# Fitting a nanobody to a bacterial RNA-binding protein

A glutamate carries its negative charge on a helical stretch of the target, with a proline and a threonine to one side and a phenylalanine to the other. The target is an RNA-binding protein from unclassified Planctomycetota, and the binder is a 120-residue nanobody.

Target sequence: MVADGMPRSISTLRDAVASFMEISGLSRQSLQDQVSRVWCELVGEDTAKNTRVSRTIRRGVLRVEVNSPTLLAELDGFRKADILHGLQERIKRKHIEGIRFKLGTGF

Starting nanobody: EVQLVESGGGLVQAGGSLRLSCAASGFTIENSYPTWYRQAPGKEREWVAAILSGGTTNYADSVKGRFTISRDNSKNTVYLQMNSLKPEDTAVYYCNVRKLRRGKPGEDYWGQGTQVTVSS

Here is the predicted structure of the unmutated complex.
Amino acid sequence: MVADGMPRSISTLRDAVASFMEISGLSRQSLQDQVSRVWCELVGEDTAKNTRVSRTIRRGVLRVEVNSPTLLAELDGFRKADILHGLQERIKRKHIEGIRFKLGTGF
Amino acid sequence: EVQLVESGGGLVQAGGSLRLSCAASGFTIENSYPTWYRQAPGKEREWVAAILSGGTTNYADSVKGRFTISRDNSKNTVYLQMNSLKPEDTAVYYCNVRKLRRGKPGEDYWGQGTQVTVSS
Repeated sequence: MVADGMPRSISTLRDAVASFMEISGLSRQSLQDQVSRVWCELVGEDTAKNTRVSRTIRRGVLRVEVNSPTLLAELDGFRKADILHGLQERIKRKHIEGIRFKLGTGF
Repeated sequence: EVQLVESGGGLVQAGGSLRLSCAASGFTIENSYPTWYRQAPGKEREWVAAILSGGTTNYADSVKGRFTISRDNSKNTVYLQMNSLKPEDTAVYYCNVRKLRRGKPGEDYWGQGTQVTVSS
């Protein structure tokens, strides 16, 4: 039912657009884009350039590759808790309970 | 001001050993994450050895088993023991330290480098 006071015809169109986006898979792409954007906001653009965030979140764990050993140590050993809380505050569509860092190559 | 000064490079025959030193001033090595990098002519700089949180060491595959990173907090110095050297190890070796900052990304500091040349 319409929950926010909009006229019924406008509410029905909004519902149809939402359903179309789910059927077409745009919601999955939008989540990946949201995670990438929020990651960059939380860690900063320079740090984001040296990381690769996984396309998927498996069992509540976001996986992140880091291309510098010292940056990995900083993120994993110093900033992880604050970053996790920031992800949880800003991304409500998906359960996130942890971040796993590993050393990556090739970027 | 933070300064890192590398020393111990030189010319050595293949199969030989060298010990590089990186003396730090302007901060305490114990509370940082030191890394050795190297850069060969015409190649990009690459990390080879690092000391991470908890004192755990990490090595690039190309040097595992031959190189050992360590530090001496009383001398505020980081070392790279390089054994079984190969001509492929020829490069300028750089000491890097990442200094953590509260509420901000950390900051990298670099030494000027020391040349290591391994002849066949």

All the structures and binding effects described here are computed, and none has been measured. Residues are numbered sequentially along each chain, without an antibody numbering scheme. Every substitution is made in the binder, on the best design so far, called the current lead.

## CDR1 and CDR3 along the target helix

Binder R98, in CDR3, lies against target T70 and L71 and forms a salt bridge with target E74. Is R98T bad news for binding?

Prediction: Yes, it is bad news, and no reliable pose emerges. Threonine is short and uncharged, so it probably gives up both the reach and the charge that pair with the glutamate.

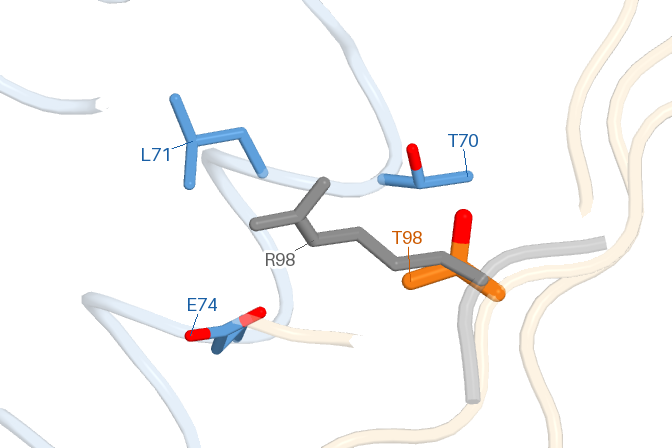
R98T overlaid on the earlier pose, with the old side chain in gray, the new one in orange and target T70, L71 and E74 in blue. Only one of the repeated predictions is pictured each time, with dashes for its possible hydrogen bonds; a bond that most other predictions lack is treated as absent in the text.

Binder G106, also in CDR3, hydrogen-bonds to target E74 through its backbone. What is the likely effect of G106R?

Prediction: Likely a large loss in binding, with the binder's placement uncertain. Arginine might seem a natural partner for glutamate, but the backbone bond may depend on a close approach or loop shape that glycine allows.

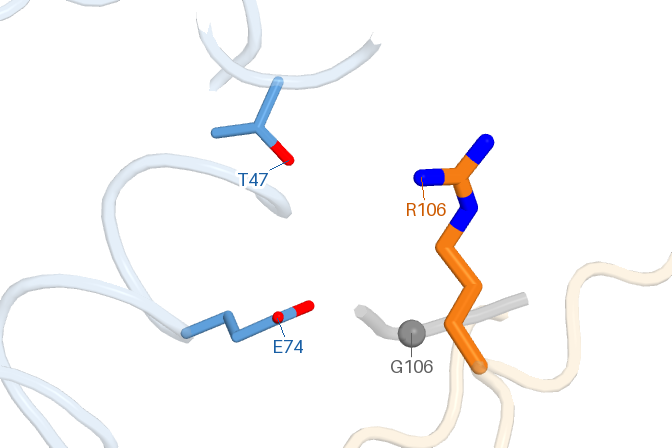
G106R overlaid on the earlier pose, with target T47 and E74.

Binder T35, in CDR1, only grazes target T70. Does T35Q give the target a stronger partner than the current lead?

Prediction: No, a much weaker one, without a dependable pose. A light contact need not mean spare room, and the longer glutamine may crowd the target.

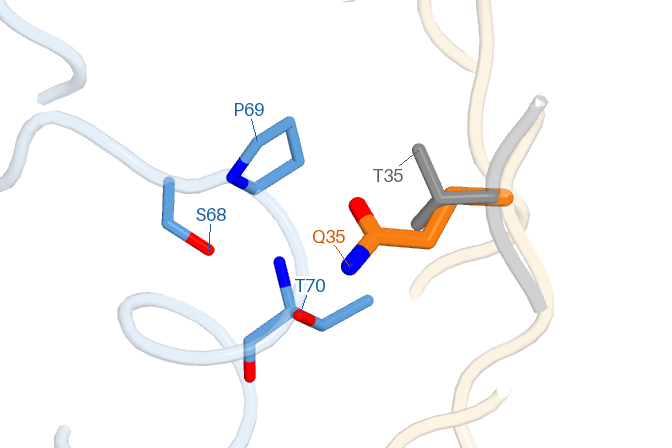
T35Q overlaid on the earlier pose, with target S68, P69 and T70.

Binder Y33 rests on target T70 and A73, binder L52 on target P69, and binder L100 on target E74 and F78, while R98 supplies the salt bridge. Does the variant with Y33H, L52V, R98W and L100I bind more tightly or more loosely?

Prediction: Far more loosely, and the complex is poorly defined. Losing the salt bridge plausibly contributes, but the four substitutions cannot be judged separately.

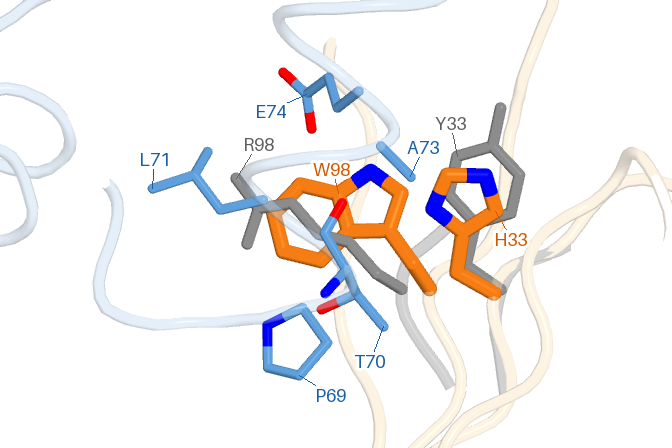
R98W and Y33H overlaid on the earlier pose, with target T70, A73 and E74.

Binder R98 touches the nonpolar target L71 as well as T70 and E74. Does R98L damage the interface?

Prediction: Yes, binding likely suffers, and the pose is unresolved. Leucine offers hydrocarbon surface but no charge. Together with R98T, this suggests that arginine's long reach and positive tip matter here.

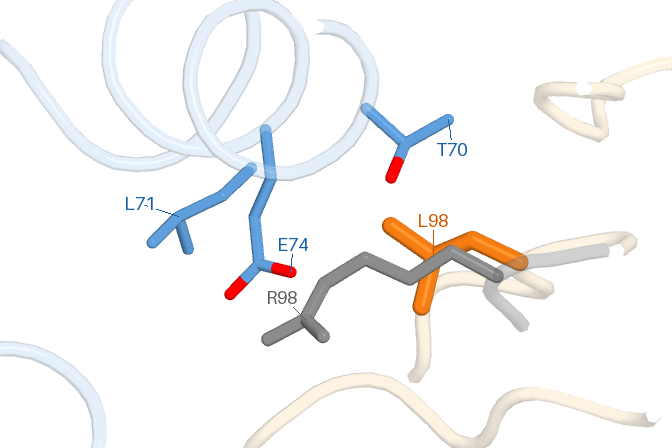
R98L overlaid on the earlier pose, with target T70, L71 and E74.

## Around target P69 and T70

The starting design is still the current lead, and its CDR2 residue L52 sits against target P69. Is L52W bad news for binding?

Prediction: Yes, very bad news, with no convincing placement of the binder. Aromatic rings often stack well on proline, but tryptophan is probably too large for this space.

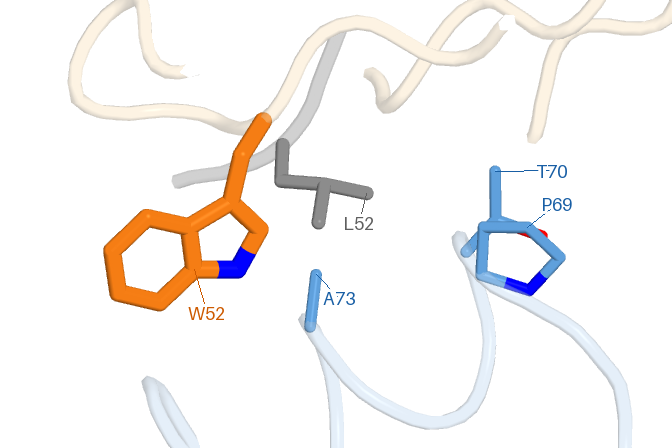
L52W overlaid on the earlier pose, with target P69, T70 and A73.

Binder A50 and L52 both meet target P69, binder L100 covers target E74 and F78, and the binder's G106 backbone bonds to that glutamate. What is the likely effect of combining A50Y, L52R, L100T and G106E?

Prediction: Likely a large loss, and no clear pose. Crowding at the proline and repulsion between glutamates are both possible causes, though neither is isolated.

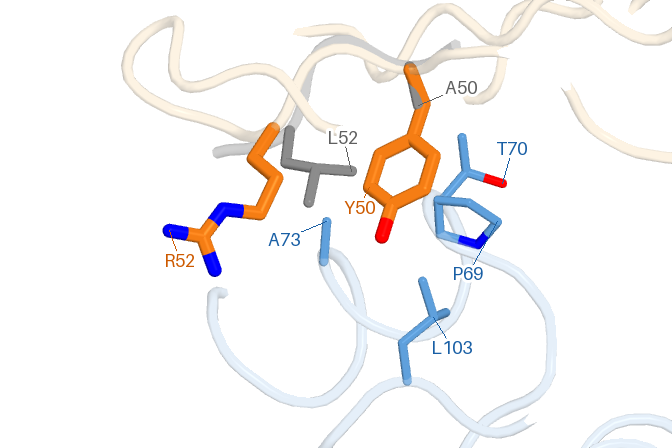
L52R and A50Y overlaid on the earlier pose, with target P69, T70, A73 and L103.

Binder Y33, in CDR1, leans on target T70 and A73. Does Y33L give the target a stronger partner?

Prediction: Yes, a stronger partner, which becomes the current lead. L33 keeps only the contact with target T70. Binder T35 gains a hydrogen bond to that threonine, while binder R98 stops packing against it. The smaller leucine may let the surfaces settle into a better hydrogen-bonding arrangement.

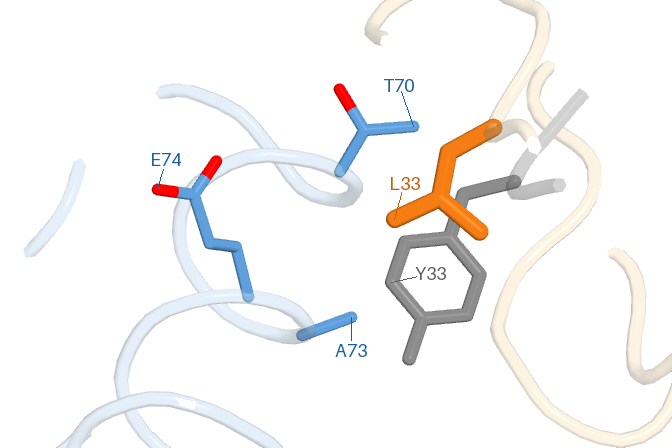
Y33L with target T70, A73 and E74.

Binder L33 now touches target T70, and binder L52 meets target P69, T70 and A73. In CDR3, K104 brushes target E74 and R79, and P105 rests on that arginine. Does the variant with L33H, L52I, K104D and P105Q bind more tightly or more loosely?

Prediction: Far more loosely, with an uncertain pose. A polar histidine may suit position 33 poorly, or CDR3 may lose its shape, but no single substitution can take the blame.

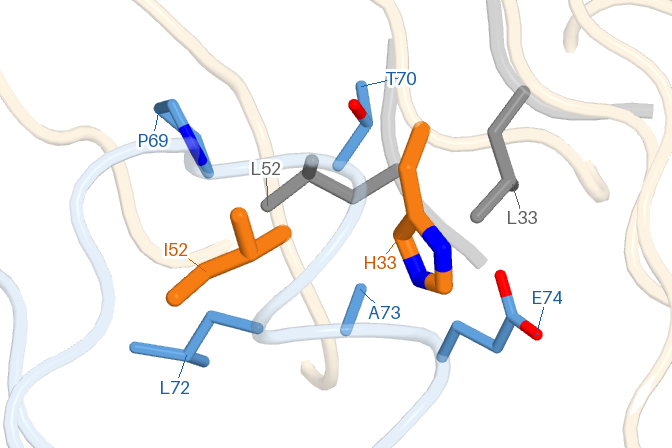
L52I and L33H with target P69, T70 and A73.

## Target F78 and the rim of the site

Binder L100 lies across target E74 and F78. Does L100P damage the interface?

Prediction: No, it likely benefits binding, and it is carried forward. P100 keeps both contacts. Binder Y37 gains a hydrogen bond to target S68 and binder R98 regains target T70, although binder L52 loses target A73. Proline restricts the backbone, so it may hold CDR3 in a shape that suits the helix.

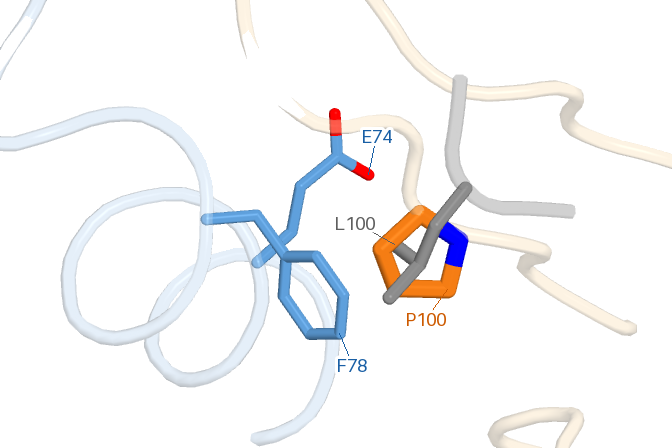
L100P with target E74 and F78.

Binder N58, in CDR2, makes only glancing contact with target P69. Is N58E bad news for binding?

Prediction: No, neither good nor bad, so the current lead stays. E58 finds no lasting contact with the target, which suggests that its new charge has little to act on.

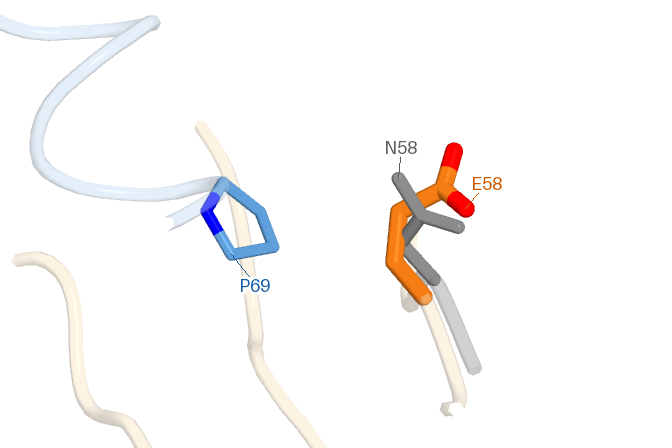
N58E with target P69.

Binder R101, in CDR3, skims target F78 and R79. What is the likely effect of R101W?

Prediction: Likely a loss in binding. W101 touches the same residues just as lightly, while binder G103 gains a backbone hydrogen bond to target D82 and binder P105 settles against target R79. These added contacts do not explain the loss.

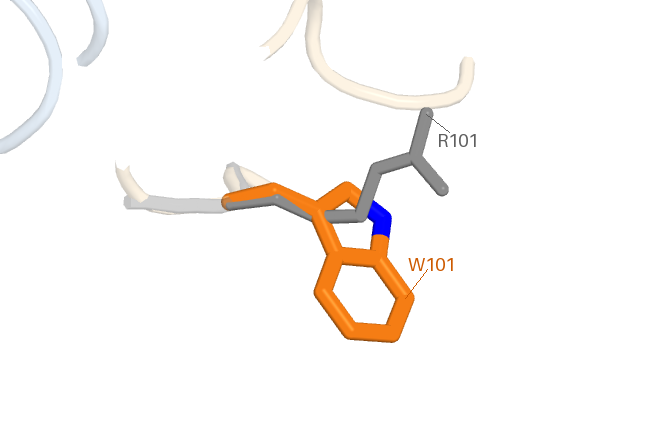
R101W, with no target residue near enough to be drawn.

Binder G103 lies just within reach of target F78, R79 and D82. Does G103A give the target a stronger partner?

Prediction: No, a much weaker one. A103 makes no persistent target contact. Losing such faint contacts hardly accounts for so large an effect, so the loop may need backbone angles that glycine adopts more easily than alanine.

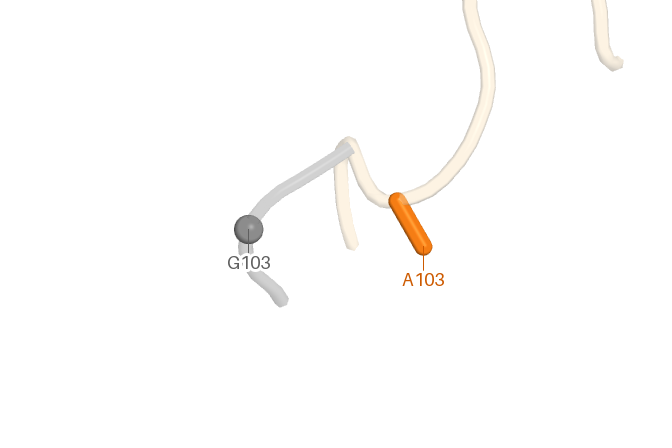
G103A, with the old binder overlaid on the new pose and no target residue near enough to be drawn.

Binder L52 lies against target P69 and T70, and binder N58 grazes that proline. Binder G55 in CDR2 and D108 in CDR3 have no regular target partner. Does the variant with L52I, G55K, N58E and D108S bind more tightly or more loosely?

Prediction: More tightly, and all four substitutions join the current lead. I52 keeps both contacts, E58 now packs against target P69, and K55 and S108 remain unengaged. A closer fit around the proline is one possible reason. N58E alone makes no real difference, so the gain presumably involves the others or their combination.

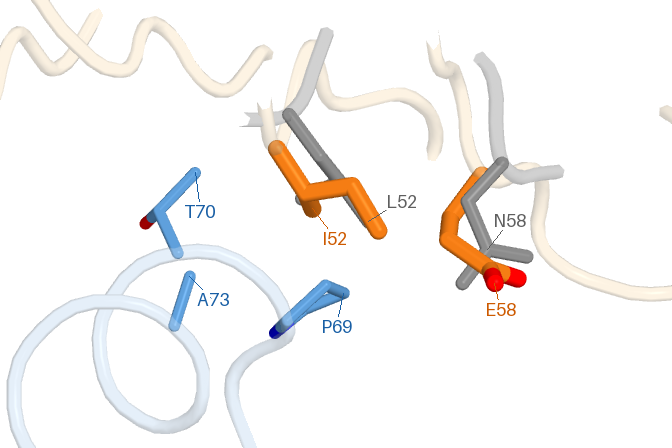
L52I and N58E with target P69, T70 and A73.

Binder K104 lightly touches target R79. Does K104Y damage the interface?

Prediction: No, binding likely holds, and the current lead is unchanged. Y104 has the same faint contact, and binder Y37 loses its hydrogen bond to target S68. Position 104 may be too peripheral for this exchange to matter.

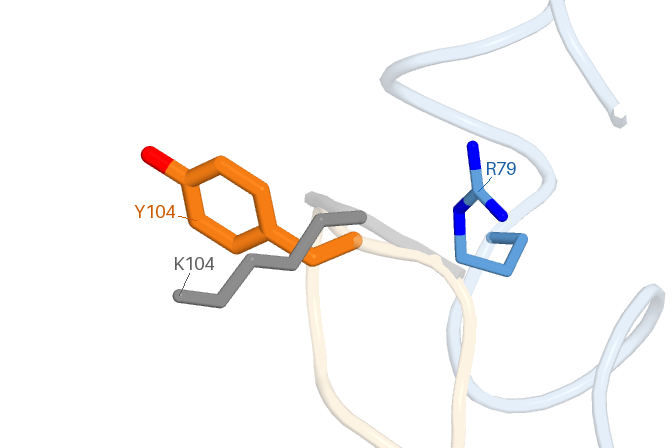
K104Y with target R79.

## The helix face from target T70 to E74

Binder L33 packs against target T70 alone. Is L33W bad news for binding?

Prediction: Yes, it is bad news, even though W33 spreads across target T70, A73, E74 and F78. The broader contact does not explain the loss. Since leucine also outperforms tyrosine, a large ring here may keep neighboring residues from seating well.

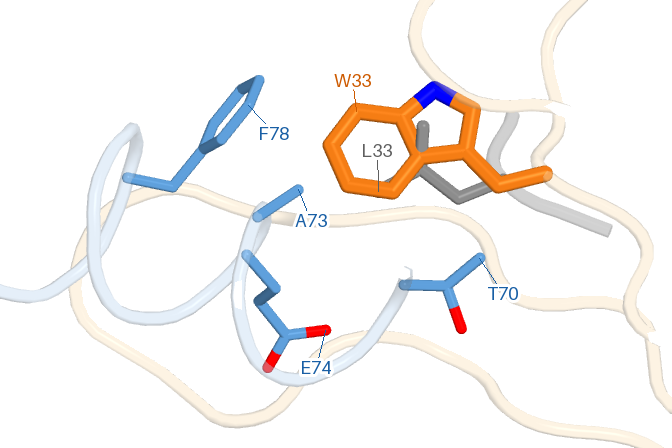
L33W with target T70, A73, E74 and F78.

Binder L33 meets target T70, and binder A50 meets target P69. Binder R98 runs along target T70 and L71 to pair with E74, which the binder's G106 backbone also holds. What is the likely effect of combining L33S, A50F, R98H and G106Y?

Prediction: Likely a large loss, with no trustworthy pose. Both polar links to target E74 are put at risk, and phenylalanine may crowd the proline, but the individual effects are unknown.

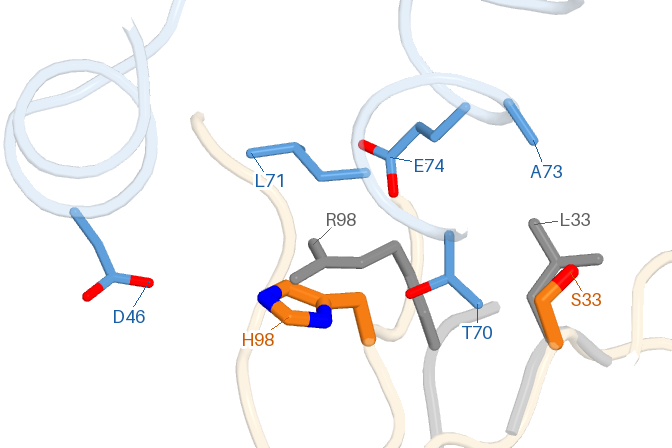
R98H and L33S overlaid on the earlier pose, with target T70, L71 and E74.

In the current lead, R98 packs along target T70, L71 and E74 and makes its salt bridge. Does R98W alone give the target a stronger partner?

Prediction: No, a much weaker one, and the pose shifts. W98 lies on target T70, A73 and E74, with a hydrogen bond replacing the salt bridge. Binder L33 loses its packing on target T70, binder T35 its hydrogen bond there, and binder I52 its hold on target P69. New contacts join binder T35, Y37 and E58 to target P69, T70 and L103, respectively. The bulky, neutral ring probably forces a poorer fit, for which these cannot compensate.

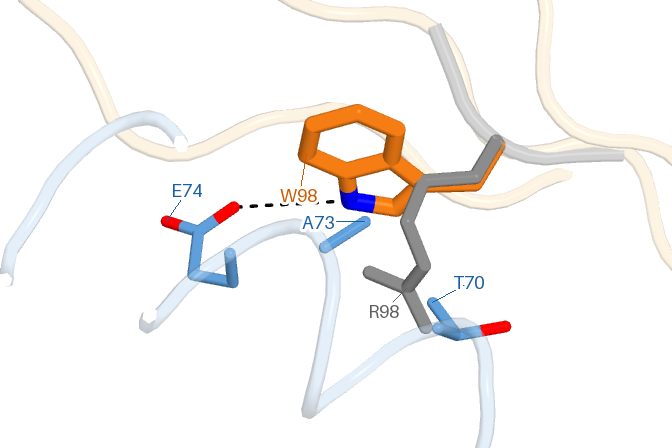
R98W, with the old binder overlaid on the new pose beside target T70, A73 and E74.

## The interface as a whole

The best design overall carries Y33L, L52I, G55K, N58E, L100P and D108S. It is predicted to bind far better than the starting nanobody, and its interface is modelled with confidence.

Final nanobody: EVQLVESGGGLVQAGGSLRLSCAASGFTIENSLPTWYRQAPGKEREWVAAIISGKTTEYADSVKGRFTISRDNSKNTVYLQMNSLKPEDTAVYYCNVRKPRRGKPGESYWGQGTQVTVSS

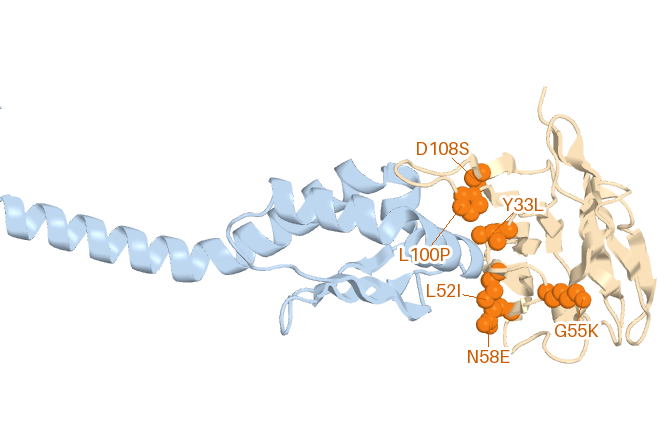
The final complex, with the target in pale blue, the binder in pale orange and the side chains that differ from the start as orange spheres.

The predictions favor a binder that holds target E74 in two ways, with a salt bridge from R98 and a backbone hydrogen bond from G106. Nearby, they prefer proline to leucine at binder position 100, against target E74 and F78. Binder R102 also lies on that phenylalanine and hydrogen-bonds to the backbone of target G77.

Around target P69 and T70, they favor modest nonpolar side chains, such as binder L33, A50 and leucine or isoleucine at 52. Binder T35 and Y37 add hydrogen bonds to target T70 and S68, respectively. The framework's W47 covers target P69 and L103, and binder E58 joins it at the proline.

The predictions argue against giving up the binder's arginine at 98 or its glycines at 103 and 106, against glutamine at 35, and against tryptophan at 33, 52 or 101. On this target, a compact fit that preserves the polar pairings is expected to serve better than added bulk.